# Side-chain requirements of a minibinder against a peptidylprolyl isomerase

A phenylalanine on a loop of the target, a peptidylprolyl isomerase from Pseudomonadota, meets both the first helix and the C-terminal tail of a 73-residue helical minibinder. Nearby lie a proline-rich loop and a largely hydrophobic pocket. All structures and binding outcomes described here are computational predictions, and none comes from an assay.

Target sequence: MNIYPTVLLQTPLGNITIKLFLQAAPITVTNFLHYVDKHLFDGSSIFRIVTDNNANQSEDANAKINVIQAGLPPEHPDLLAGIAHETTKETGISHLDGTISMARFEPGTADGSFFFCINNQPELDYGGRRYDDGLGFAAFGRITKGREVLDLIYQKAEQQEYLKDEITIIAITRC

Starting binder: MIDKDPKDMTEAELYMTGGEILRVYTKASKAGEPLPEDLVEKLKGIADRLGVDSTVELDELVKAMIVATRPRV

Predicted starting complex, target first:
């Protein structure tokens, strides 16, 4: 059994290699790999980029984030059921620069949308201030190659967080 | 899909049910069929609860609700 499955995320701006922490976050990684193995992320998009310059000004300054968000939209008919929440306290995986993590509503709702951290994002960890329940977000891997591609994507940020000109995810495949 | 008036839904139920209706809309559109009127009415009620303008045409409401029901970070 490979305890560190690796995937390649392909975009028009370049490719990103991501190491997944299957042993530490088995529910989250298994869910992500179901989307990968079924090719459900192919043709999806990077649709939100949050920077210091474009973030919602009504947000608490301690709750501000810098992320690139991607995945399946809520109207996608092939979305899988939400998964149990694996906190950073349980997994030991912190939201550091280049960490991949799951977007969510309440615990148990994460499904097909994920994000990358730009710089360290401690408010996304267990006990952080980003979400009111204090349970943070389910980090499950990190970028091992193509960090400069993440910078190119980040530079495509618009004046609003949600991109008018979304960036295609050509494919996410095992490698 | 829960059988609950949008005024009585929790925030989680609004996002989840909103997403479910949007998926029905997508399937109906592929089949050349309209979204059933009871679901249009429910979507408008959810939109009202989420602060989305429900008085616009259905196509515009759907676009706005897709944005409003995206998972959070």
């Amino acid at each position: 059994m490979n305890i560190y499955p690796t995937v390649l995320l392909q975009t028009p701006l370049g490719n990103i290699t991501i190491k997944l922490f299957l042993q530490a976050a088995p529910i989250t990684v298994t869910n992500f790999l179901h989307y990968v193995d079924k090719h459900l992320f192919d043709g999806s998009s990077i649709f939100r980029i949050v920077t210091d310059n474009n973030a919602n000004q009504s947000e608490d300054a301690n709750a501000k984030i810098n992320v690139i968000q991607a995945g399946l939209p809520p109207e996608h008919p092939d979305l899988l059921a939400g998964i149990a929440h694996e906190t950073t306290k349980e997994t030991g995986i912190s939201h550091l620069d280049g960490t991949i993590s799951m977007a969510r509503f309440e615990p148990g709702t994460a499904d097909g949308s994920f994000f990358f951290c730009i710089n360290n994002q401690p408010e996304l960890d267990y006990g952080g201030r980003r979400y009111d329940d204090g349970l943070g977000f389910a980090a499950f891997g990190r970028i091992t190659k193509g960090r400069e591609v993440l910078d190119l994507i980040y530079q495509k940020a618009e004046q609003q967080e949600y991109l008018k000109d979304e960036i295609t995810i050509i494919a996410i495949t095992r490698c | 899909m829960i059988d609950k008036d949008p005024k009585d839904m929790t925030e989680a139920e609004l996002y989840m049910t909103g997403g479910e209706i949007l998926r029905v809309y997508t399937k109906a559109s592929k089949a050349g069929e309209p979204l059933p009127e009871d679901l249009v009415e429910k979507l408008k009620g959810i939109a009202d609860r989420l602060g989305v303008d429900s008085t616009v045409e259905l196509d515009e409401l759907v676009k706005a609700m897709i944005v409003a029901t995206r998972p959070r970070v």

Each variant is made from, and compared with, the best design so far, termed the incumbent. Mutations always refer to the binder.

## R72Q

The binder is changed by R72Q, with no net effect on predicted binding. Either residue at this tail position lies against target F105 and forms a backbone-to-backbone hydrogen bond with target R104. Neither interaction requires a charge, which may explain the tolerance. The starting design remains the incumbent.

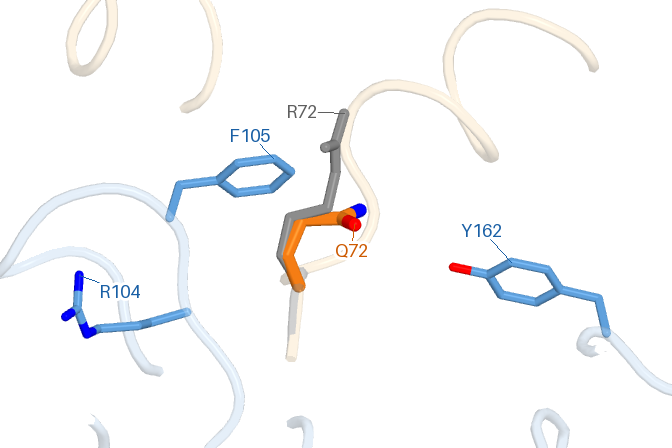
R72Q beside target R104, F105 and Y162, with the old side chain gray, the new one orange and target residues blue. Throughout, dashed lines are the polar contacts of just the one model drawn; the description keeps to bonds found in a majority of the models.

## Y15F + V73S

The Y15F + V73S variant is predicted to bind worse and is set aside. In the first helix, F15 preserves the contact with target F105. The terminal V73 sits among target I65, V67, A103, F115 and L124, whereas serine retains only F115 of these and hydrogen-bonds to target R48 and Q69. Binder R72 also loses contact with F105. Polar bonds seem a poor exchange for hydrophobic burial, although neither mutation is tested alone.

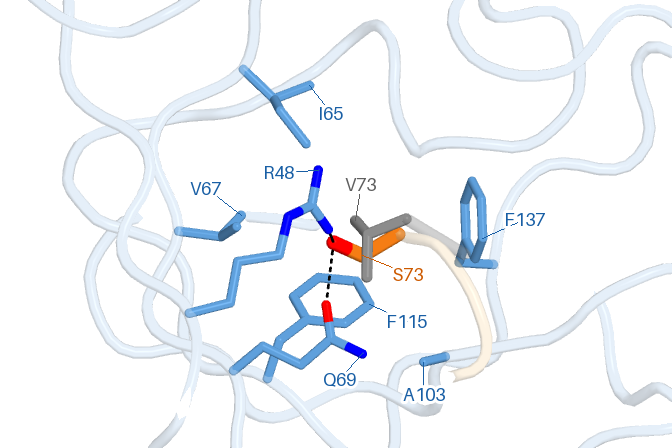
V73S among target R48, I65, V67, Q69, A103 and F115.

## Y15L + R72Q

The modeled complex suggests that Y15L + R72Q leaves binding about the same, so the incumbent stands. Both new residues still touch target F105, and the backbone bond to target R104 persists, though binder V73 loses contact with target V67. An aromatic ring at position 15 appears dispensable.

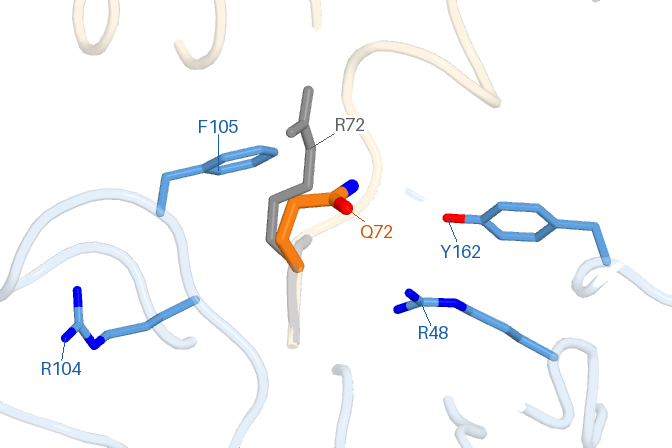
R72Q, from the paired variant, with target R48, R104, F105 and Y162.

## R23G + R70L

For R23G + R70L, the prediction is a loss in affinity, and neither mutation is kept. In the first helix, R23 hydrogen-bonds to the backbone of target P74 and lies along E75, H76 and P77; glycine merely grazes E75. In the tail, L70 retains target F47, P74 and Y162 but forfeits the salt bridge to E166. Binder T26 also loses its bond to target E75, while binder A12 and K27 lose contact with E106 and P77, respectively. Removal of R23 is a plausible cause, but the pair does not isolate it.

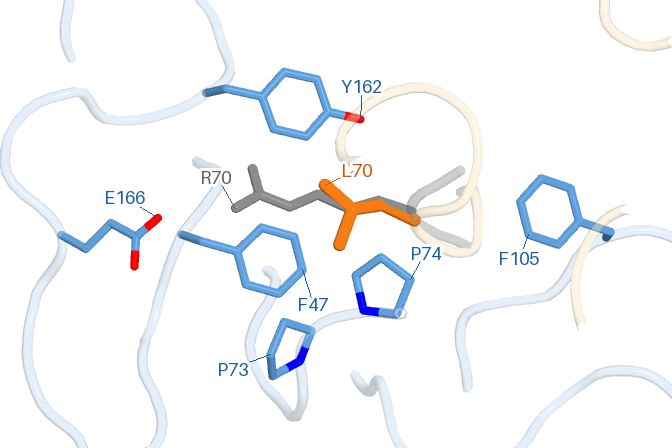
R70L with target F47, P74, Y162 and E166.

## G19R

Against the target, G19R is expected to make an essentially unchanged binder, and it is not retained. Where glycine in the first helix only brushes target P74, arginine contacts P74 and F105 and forms a salt bridge with D111. Binder T69 loses its own contact with P74, which may offset these additions.

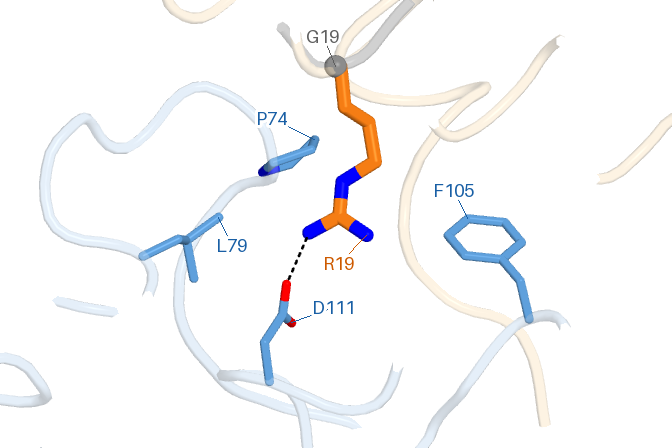
G19R with target P74, L79, F105 and D111.

## R70Y

The binder bearing R70Y is predicted to engage the target more tightly than the incumbent, which it replaces. Tyrosine gives up the salt bridge to target E166, keeps F47, P74 and Y162, and adds P73. This surface of aromatic and proline rings presumably suits a large neutral side chain better than a charged one.

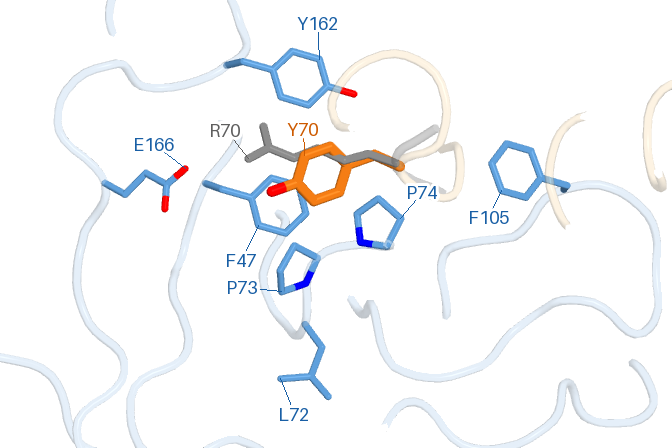
R70Y with target F47, P73, P74, Y162 and E166.

## A12G

The mutation A12G brings a predicted enhancement of binding and is carried forward with R70Y. Near the start of the first helix, alanine rests against target E106, whereas glycine forms a hydrogen bond to it through the binder backbone. Binder M16 also gains contact with target T109, suggesting a small adjustment in how the helix sits.

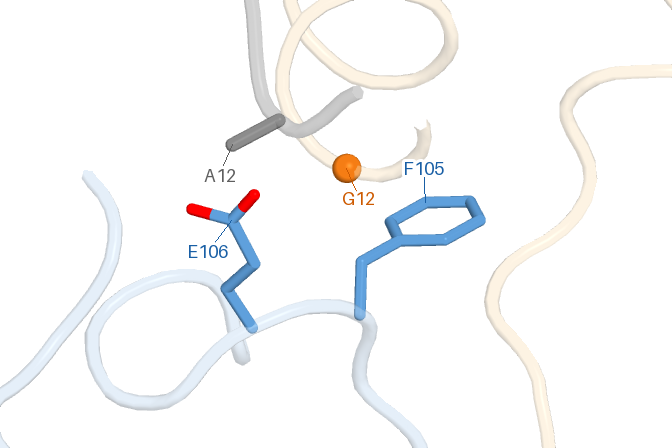
A12G beside target F105 and E106.

## G12V

The G12V variant binds about equally in the model, so glycine stays. Valine replaces the backbone hydrogen bond to target E106 with a packing contact, much like that of alanine. Neither small size nor that bond is therefore an evident requirement, and the contacts do not explain why alanine fares less well.

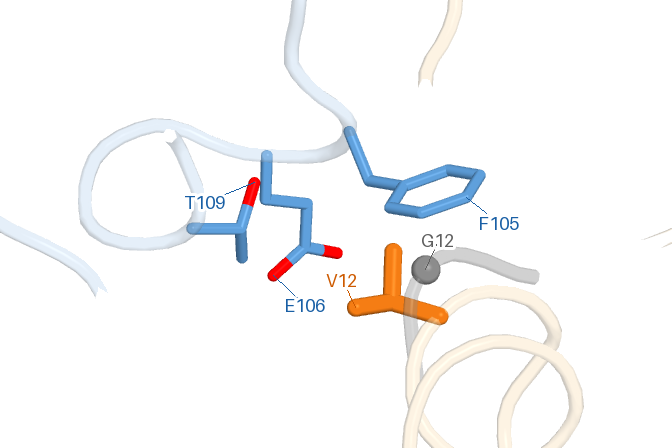
G12V with target F105, E106 and T109.

## Y70G

The modeled complex suggests that Y70G greatly loosens binding, and tyrosine is retained. The ring covers target F47, P73, P74 and Y162, while glycine scarcely reaches P74 and F105. Binder T69 also loses contact with P74. Leaving this hydrophobic patch uncovered is the likely cost.

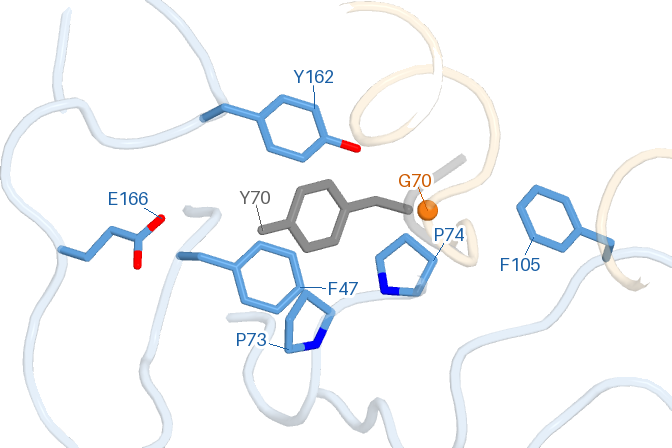
Y70G with target F47, P73, P74, F105 and Y162.

## R23K

For R23K, the computed result is a large loss in affinity, so arginine stays. Lysine preserves the charge and the contacts with target E75 and L79, but loses H76, P77 and the hydrogen bond to the P74 backbone. The loop seems to favor the reach and flat, hydrogen-donating guanidinium group of arginine over positive charge alone.

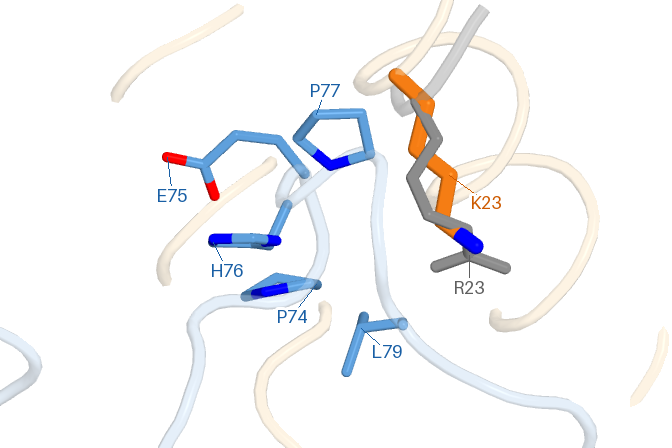
R23K along target P74, E75, H76, P77 and L79.

## P71K

P71K makes for a far worse predicted binder and is discarded. In the tail, proline nestles among target A103, R104, F105 and S113, with its backbone hydrogen-bonded to Q69. The lysine variant cannot be placed reliably, so its contacts are unknown. A compact ring plausibly both fits this recess and stiffens the tail, as a long, flexible, charged chain would not.

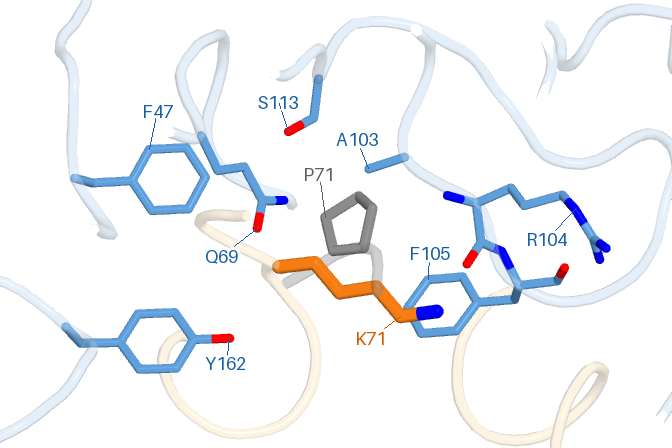
P71K, laid onto the earlier design's pose, with target Q69, A103, R104, F105 and S113.

## T69I

The binder bearing T69I is modeled to engage the target far less tightly than the incumbent, which stands. Both residues, at the end of the third helix, touch target P74, while binder T26 loses contact with target P77 in the variant. Extra bulk or the missing hydroxyl may disturb the local fit, but the contacts do not account for so large a loss.

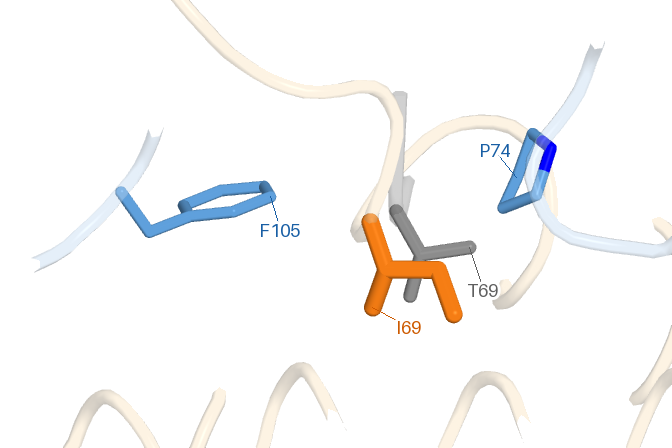
T69I beside target P74 and F105.

## G45E

The change G45E has no net effect on computed binding and is not kept. Neither residue at this position in the second helix makes a persistent contact with the target, consistent with the neutral result.

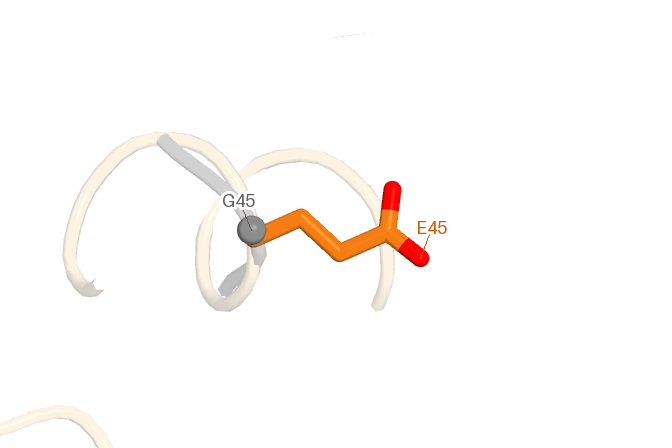
G45E, with no target residue close enough to be drawn.

## I2S + K27R

The I2S + K27R variant is predicted to bind better and becomes the incumbent. Position 2, in the N-terminal loop, has no stable target contact with either residue. In the first helix, R27 keeps lysine's contact with target P77 and adds a hydrogen bond to its backbone. That bond is a plausible explanation, although the contributions of the two mutations are not separated.

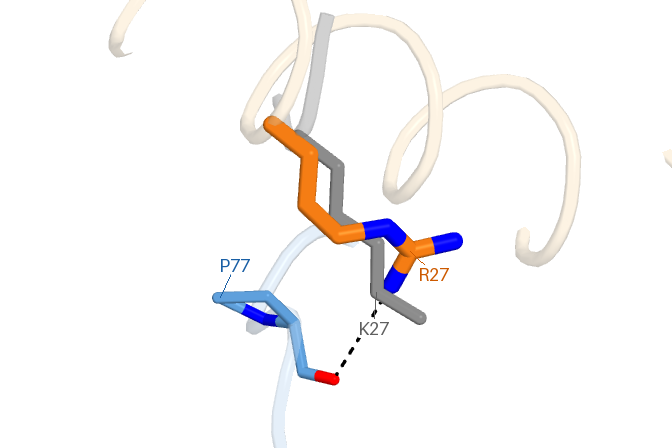
K27R beside target P77.

## Y70M

The modeled complex suggests that Y70M leaves binding about unchanged, and tyrosine remains. Methionine holds target F47 and P74 but loses P73 and Y162, and binder E11 comes near the like-charged target E106. Covering F47 and P74 with a sizeable neutral side chain may thus matter more than aromaticity.

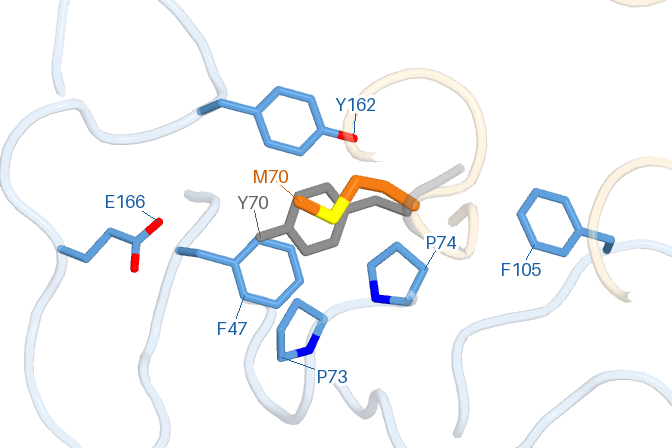
Y70M with target F47, P73, P74 and Y162.

## I2S + A12G + K27R + R70Y

The best design overall carries these four mutations. It is predicted to bind far better than the start, and its interface is modeled with confidence.

Final binder: MSDKDPKDMTEGELYMTGGEILRVYTRASKAGEPLPEDLVEKLKGIADRLGVDSTVELDELVKAMIVATYPRV

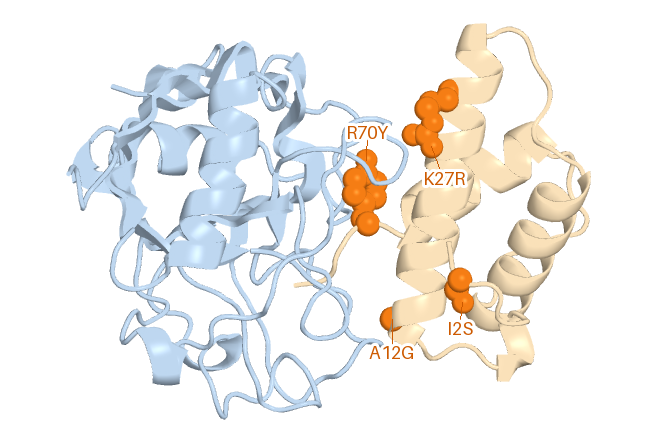
The whole final complex, with the target pale blue, the binder pale orange and side chains that differ from the start as orange spheres.

The predictions favor a binder whose tail covers the target's nonpolar surfaces. Position 70 is best served by a large neutral residue, tyrosine or methionine, over target F47 and P74, and position 71 by proline. Valine appears preferable to serine at 73, on the evidence of a paired change. Along the target loop from P74 to L79, the predictions favor hydrogen bonds to the backbone, from arginine at 23 and possibly also at 27, together with threonine at 69.

Glycine or valine is favored over alanine at 12, while positions 15 and 72 tolerate leucine and glutamine, which maintain contact with target F105. Added charge at 19 or 45 offers no predicted benefit. The substitutions most strongly disfavored are glycine at 70, lysine at 23 or 71, and isoleucine at 69.